Student: The target is a DUF4440 domain-containing protein: MKKLLLLFCILLTINAISQTEAADKEAILSVLKTQEKAWNQNDLEGFMQGYWKSDSLKFYGSKGVTNGWQKTLDNYRKGYPSKEYTGTLSFTIEAITKIEDDSYYVMGQFHLVRDVGNANGVFLIIFRKIEGEWKVIADLSC

The starting minibinder is: SEEEHEEIEAFIERKEPLAEELLRGVIEEEAGEDPSEEQEAENEAHLERLLVSFRREMRPFRRRRRARNGGAPLFQ

Here is the predicted structure of the unmutated complex.
């Protein structure tokens, strides 16, 4: 009886760990969907809510690194000054991979459909759970 | 054009070393400021496993032959 109870507790622990990772991935996907929605409403500040609001945020774009949440938002506003430039964004998620208990990376593609010209690219972003919420702390986009 | 294709490939190749540096940083942050030798060895094994997965996940992007469509990145 003690050995059977111990085995049952081990099995419950394994299942709980698997459910936690699944819940983390679902929450991360939800952040990405919220970002798509905000972008598609031409709401760049709403899009930036998926990012860590800190001077330590790192954004690696084609022109180098931008340090900080505000500077990243300012660059988005400069590069996407109106709906013609923001267009319609969608993500194709290729992988969500656990790094540590409170960190994952996501690899995927972004797709922009715009009258001024479509755009596509590859990204790697790092999510960290900060104060109970998943935030992007580093973004490598091309 | 040929120039745009080479630019995209070069950008992706630059991103791989940065991705490794960022992944290492996240793993090392979990370990704290003064990890034991045993923890350091575990961190390196962990990073190696992540890099195998990362390289496998990058392979489709390299093989899909990036057409020169669009061209503008999501961030400038």
């Amino acid at each position: 009886m003690k050995k059977l109870l111990l085995l049952f507790c081990i099995l419950l622990t394994i299942n709980a760990i698997s459910q936690t990772e699944a819940a983390d991935k679902e929450a991360i996907l939800s952040v990405l969907k919220t970002q798509e929605k905000a972008w598609n409403q031409n709401d760049l500040e709403g899009f930036m809510q998926g990012y860590w609001k800190s001077d330590s945020l790192k954004f690696y774009g084609s022109k180098g690194v931008t340090n900080g949440w505000q500077k990243t938002l300012d660059n988005y506003r400069k590069g996407y000054p109106s709906k013609e430039y923001t267009g319609t964004l969608s993500f194709t998620i290729e992988a969500i991979t656990k790094i540590e208990d409170d960190s994952y990376y996501v690899m995927g593609q972004f797709h922009l459909v715009r009258d001024v010209g479509n755009a596509n690219g590859v990204f790697l972003i790092i999510f960290r759970k900060i104060e109970g919420e998943w935030k992007v702390i580093a973004d490598l986009s091309c | 054009s040929e120039e745009e294709h080479e630019e995209i490939e070069a950008f992706i190749e630059r991103k791989e070393p940065l991705a490794e540096e960022l992944l290492r940083g996240v793993i090392e942050e979990e370990a704290g400021e003064d990890p034991s030798e045993e923890q350091e060895a575990e961190n390196e094994a962990h990073l190696e496993r992540l890099l195998v997965s990362f390289r496998r996940e990058m392979r489709p992007f390299r093989r899909r032959r990036r057409a020169r469509n669009g061209g503008a990145p999501l961030f400038q």

All structures and outcomes here come from computed predictions, not measurements.

The first mutant combines Lys15Gln, Glu57Leu and Leu74Phe. What do they replace, and what happens?

Tutor: Lys15 touches target Leu140, Glu57 hydrogen-bonds to target Thr97 and Tyr105, and Leu74 meets target Tyr80 and Phe110. The mutant comes out behind in the prediction, with no reliable placement. Leucine cannot make glutamate's side-chain hydrogen bonds, which may contribute.

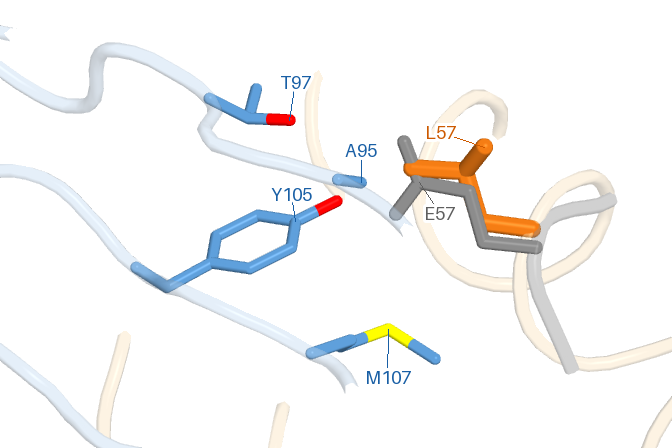
Glu57Leu, old side chain gray and new orange, with target Ala95, Thr97, Tyr105 and Met107 in blue. Dashes in these pictures mark polar contacts in a single prediction; a bond that most other predictions lack is treated as absent in the text.

Student: What about Glu30Ala with Arg65Tyr?

Tutor: Glu30, in the first helix, lies against the target's like-charged Glu100; Arg65, in the second, has no stable partner. The predicted effect is positive, and this becomes the parent sequence. The binder shifts: Ala30 still touches Glu100, Tyr65 rests on target Gln109 and Val122, and binder Arg68 gains a hydrogen bond to Gln109. Reduced repulsion or added aromatic packing could be responsible.

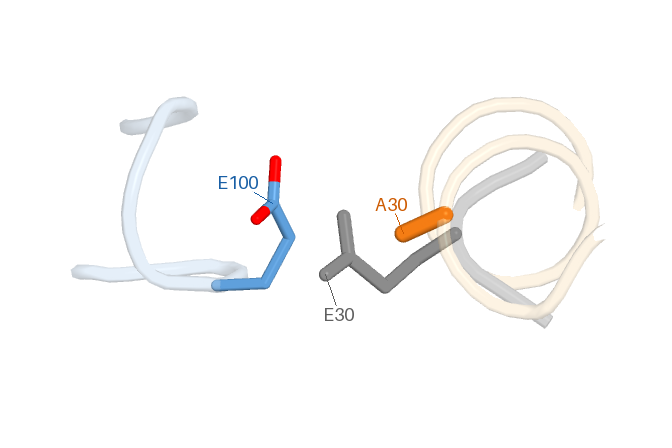
Glu30Ala beside target Glu100.

Student: And Phe61Ser, in the second helix?

Tutor: Phe61 covers target Glu94, Gly108, Gln109 and Val122. Serine is predicted to bind more weakly. It only hydrogen-bonds to Glu94, and binder Lys15 and Arg68 lose contacts too. A small polar group probably replaces too little of the ring's nonpolar bulk.

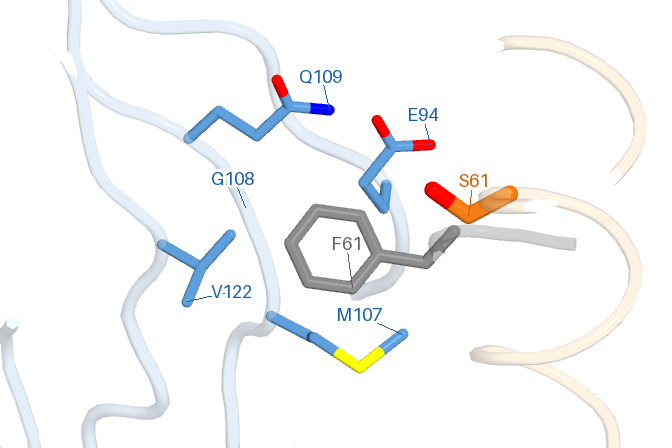
Phe61Ser with target Glu94, Gln109 and Val122.

Student: How do Leu18Pro, Glu29Ser and Ala30Glu fare?

Tutor: In the first helix, Leu18 lies on target Tyr60 and Leu140, Glu29 forms a salt bridge with target Arg128, and Ala30 touches target Glu100. This mutant is far inferior by the score, and its position is uncertain. Proline may disrupt the helix, though its effect is not isolated.

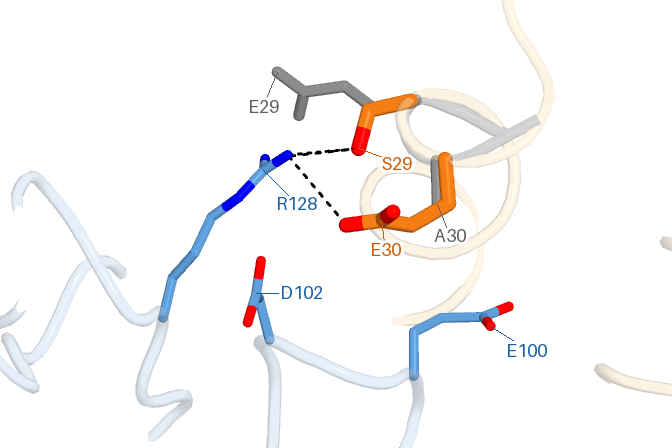
Ala30Glu and Glu29Ser near target Glu100, Asp102 and Arg128.

Student: What of Phe11Trp, Ala19Gly and Glu29Asp?

Tutor: Phe11 contacts target Val122 and Cys142, Ala19 grazes target Leu124 and Leu140, and Glu29 pairs with target Arg128. Together they are predicted to impair binding. Trp11 additionally reaches target Leu140 and Ser141, and Gly19 stays marginal, but the shorter Asp29 loses the salt bridge. Binder Leu22 and Phe61 also lose some packing. Glycine may loosen the helix, or tryptophan may displace its neighbours.

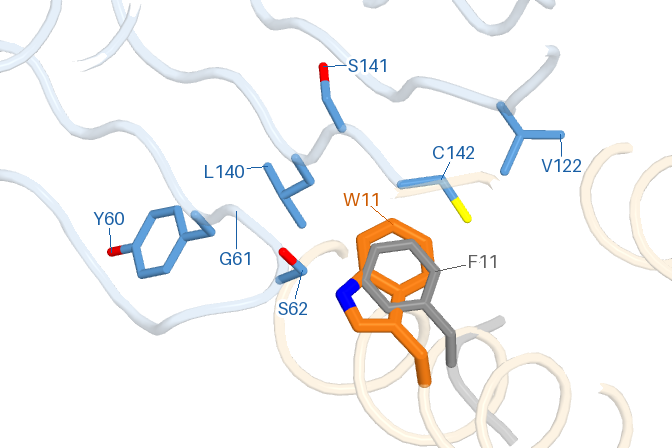
Phe11Trp with target Val122, Leu140, Ser141 and Cys142.

Student: And Glu57His, Tyr65Arg and Asn69Ile, along the second helix?

Tutor: Glu57 hydrogen-bonds to target Thr97 and Tyr105, Tyr65 covers target Gln109 and Val122, and Asn69 brushes target Asn120. The predicted effect is strongly negative. No dependable arrangement emerges, so lost hydrogen bonds and lost aromatic packing are only plausible causes.

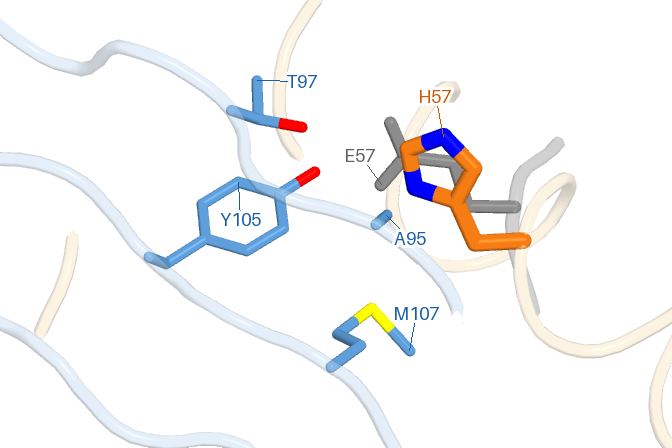
Glu57His with target Ala95, Thr97, Tyr105 and Met107.

Student: What happens with His46Leu and Arg68Glu?

Tutor: Both second-helix residues make hydrogen bonds, His46 to the backbone of target Ile99 and Arg68 to target Gln109 and His111. The pair comes out far behind in the prediction, without a trustworthy placement. Leucine's side chain cannot hydrogen-bond, and glutamate reverses arginine's charge; either might matter.

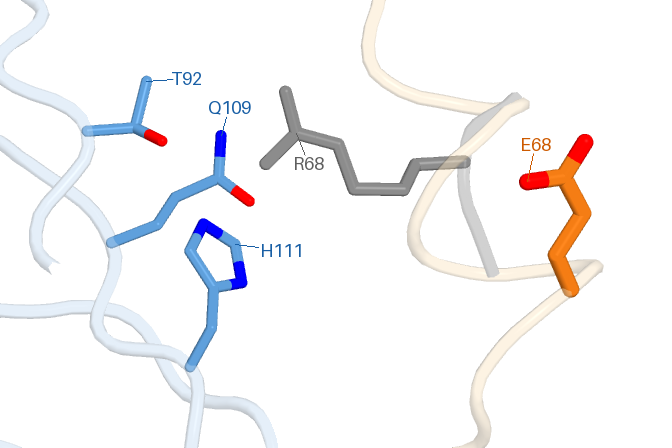
Arg68Glu, overlaid on the parent's pose, with target Thr92, Gln109 and His111.

Student: How about Phe61Ile?

Tutor: The ring lies across target Glu94, Gly108, Gln109 and Val122. The mutant is about level with the parent sequence by the score. Ile61 keeps only Glu94, and binder Arg68 loses its bond to Gln109. The contacts hardly explain the difference from serine; perhaps nonpolar bulk itself counts.

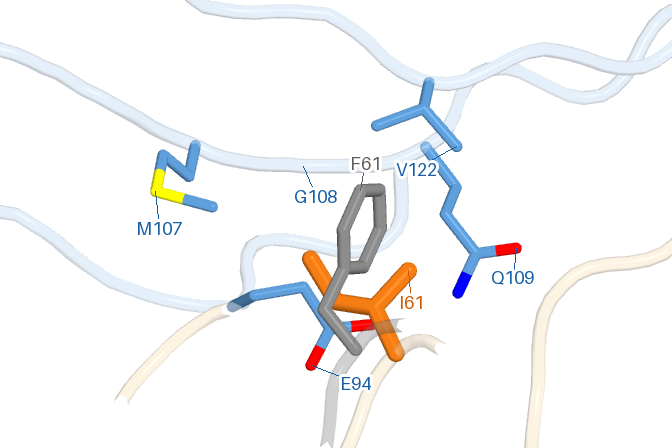
Phe61Ile with target Glu94, Met107 and Val122.

Student: And Lys15Ile, Ala19Gly and Leu50Phe?

Tutor: Lys15 meets target Leu140, Ala19 skims that residue and target Leu124, and Leu50 sits on target Ile99 and Tyr105. This combination is predicted to bind more weakly. Ile15 adds Leu124 while Gly19 and Phe50 keep the same partners, but binder His46 loses its bond to Ile99. Despite some packing gained elsewhere, the larger ring may crowd this patch, or glycine may destabilize the helix.

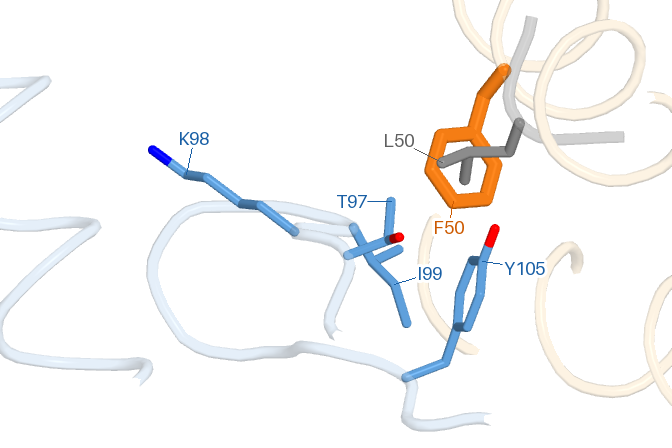
Leu50Phe with target Thr97, Lys98, Ile99 and Tyr105.

Student: What does Leu23Ala do alone?

Tutor: Leu23 reaches from the first helix to target Ile99 and Tyr105. Shortening it is predicted to impair binding severely, and the binder has no well-defined position. A methyl group is probably too small to fill this hydrophobic patch on the target's strands.

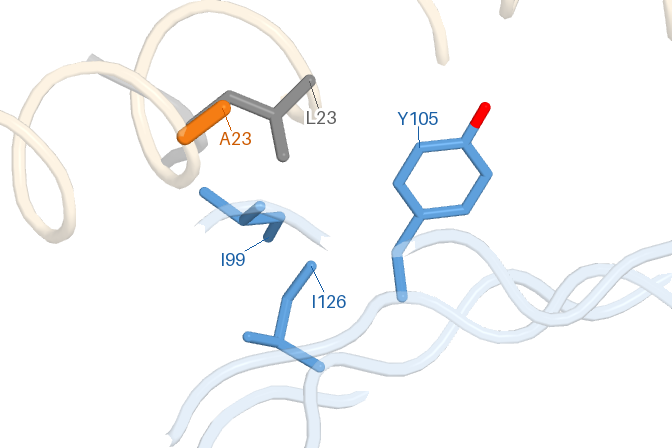
Leu23Ala with target Ile99, Tyr105 and Ile126.

Student: And Leu18Ser with Ala30Lys?

Tutor: Leu18 rests against target Tyr60 and Leu140, and Ala30 against target Glu100. The mutant is far inferior by the score and cannot be placed reliably. Lysine might be expected to suit Glu100, so lost hydrophobic packing at binder position 18 is the likelier cause, though unproven.

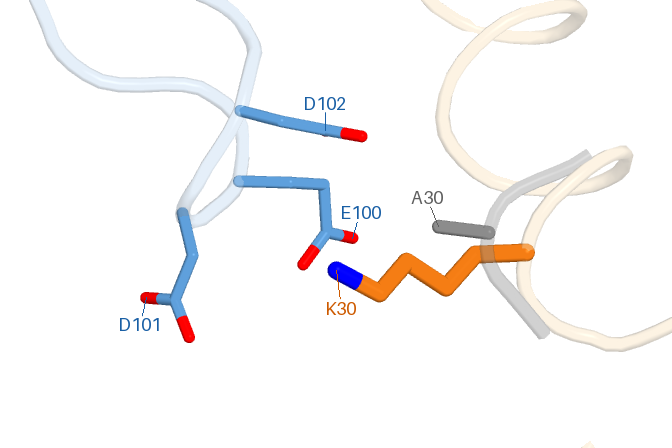
Ala30Lys near target Glu100, Asp101 and Asp102.

Student: What about Leu18Ile, Phe61Met and Phe75Ser?

Tutor: Leu18 touches target Tyr60 and Leu140, Phe61 spans target Glu94, Gly108, Gln109 and Val122, and Phe75, in the tail, has no regular partner. The mutant comes out ahead in the prediction, so all three enter the parent sequence. Ile18 keeps leucine's contacts, Met61 lies on target Glu94, Met107 and Val122, and Ser75 stays free. Binder Lys15 gains a hydrogen bond to the backbone of target Gly61. Flexible methionine may fit better, but the credit cannot be divided.

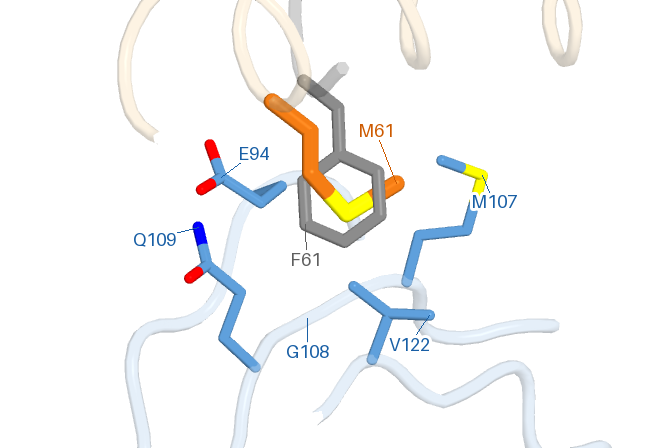
Phe61Met with target Glu94, Met107 and Val122.

Student: How do Ser1Asp and Glu29Asp compare?

Tutor: Ser1, at the binder's tip, makes no lasting contact, while Glu29 pairs with target Arg128. Predicted binding is essentially unchanged. Neither aspartate holds on to the target, suggesting that this salt bridge is dispensable.

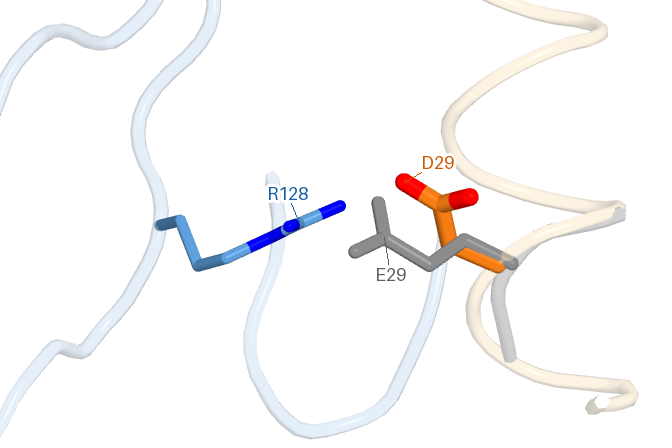
Glu29Asp with target Arg128.

Student: And Ile27Tyr, in the first helix?

Tutor: Ile27 only grazes target Ile99 and Glu100. The predicted effect is strongly negative. Tyr27 presses on Ile99, but hydrogen bonds vanish between binder His46 and Ile99, and between binder Phe54's backbone and target Tyr105. The bulky ring may wedge the second helix away.

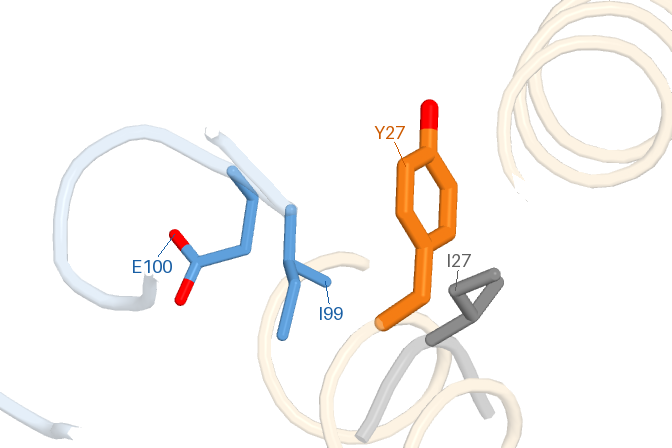
Ile27Tyr beside target Ile99 and Glu100.

Student: What does Arg68Lys change?

Tutor: Arg68 hydrogen-bonds to target Gln109. The prediction shows little difference. Lysine loses that bond and merely brushes target His111 and Asn120, so the bond probably contributes little.

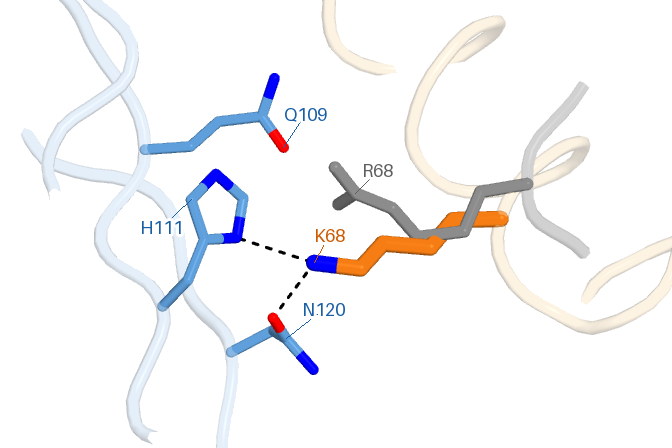
Arg68Lys with target Gln109, His111 and Asn120.

Student: And Arg62Leu?

Tutor: Arg62, in the second helix, has no consistent target contact. This mutant is predicted to bind much more tightly and becomes the parent sequence. Leu62 settles on target Val122, binder Met61 reaches target Gly108, and binder Tyr65 hydrogen-bonds to the backbone of target Asn120, although binder Leu22 loses some packing. Leucine likely suits the nonpolar valine better than charged arginine does.

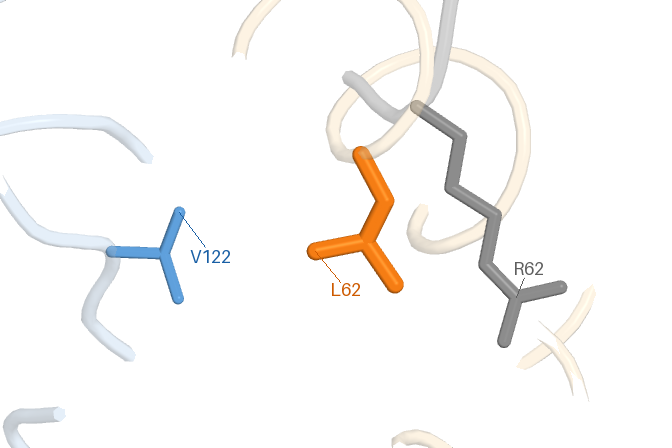
Arg62Leu beside target Val122.

Student: What about Ile8Asp, Glu29Ser and Ala30Asp?

Tutor: Ile8 has no steady partner, Glu29 pairs with target Arg128, and Ala30 touches target Glu100. The result is roughly even by the score, so the parent sequence stays. Asp8 remains free, Ser29 hydrogen-bonds to Arg128, and Asp30 forms a salt bridge with it, perhaps offsetting repulsion from Glu100. Binder Leu62 loses target Val122 as binder Leu74 gains it, so that contact alone may not explain Leu62's benefit.

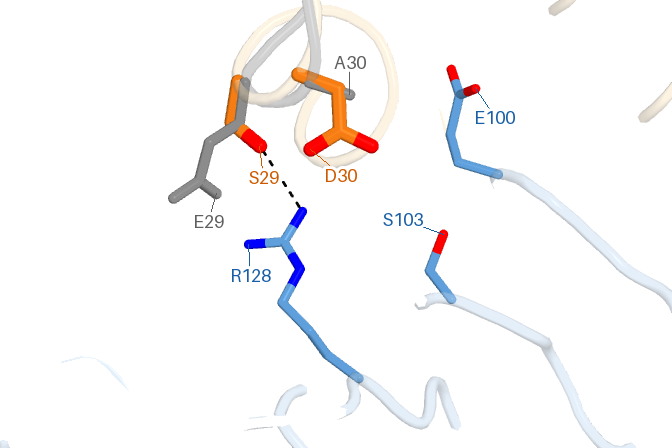
Ala30Asp and Glu29Ser with target Glu100, Ser103 and Arg128.

Student: Which design ranks highest overall?

Tutor: The one carrying Leu18Ile, Glu30Ala, Phe61Met, Arg62Leu, Arg65Tyr and Phe75Ser. It is far superior to the start by the score, with a confidently predicted interface: SEEEHEEIEAFIERKEPIAEELLRGVIEEAAGEDPSEEQEAENEAHLERLLVSFRREMRPMLRRYRARNGGAPLSQ

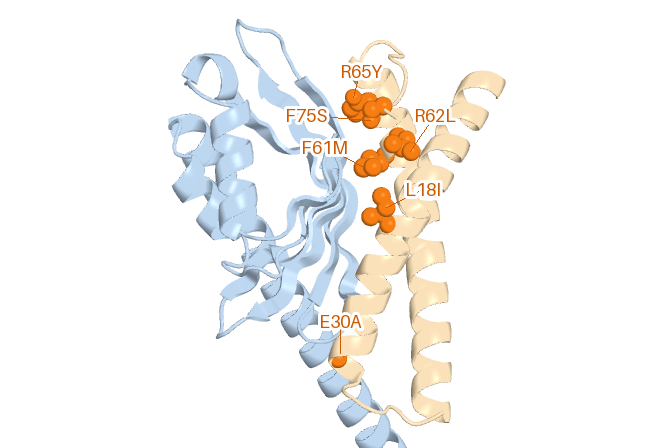
The final complex, target pale blue and binder pale orange, with side chains that differ from the start as orange spheres.

Student: What does this target want from a binder?

Tutor: The predictions favor two helices laying nonpolar side chains across the target's strands. Single mutations give the clearest evidence: Leu23 against target Ile99 and Tyr105, Leu62 near target Val122, and a sizeable hydrophobic residue at binder position 61. Combined mutations also support leucine or isoleucine at 18, against target Tyr60 and Leu140, and Tyr65 over target Gln109 and Val122.

Among polar contacts, they appear to favor keeping binder His46 bonded to the backbone of target Ile99, and binder Glu57 to target Thr97 and Tyr105, though neither is mutated alone. Binder positions 29 and 68 tolerate some change, and alanine suits 30 without seeming essential.

The predictions argue against alanine at 23, serine at 61 and tyrosine at 27, and less certainly against proline or glycine within the first helix. Added bulk is disfavored where it costs the hydrogen bond to target Ile99.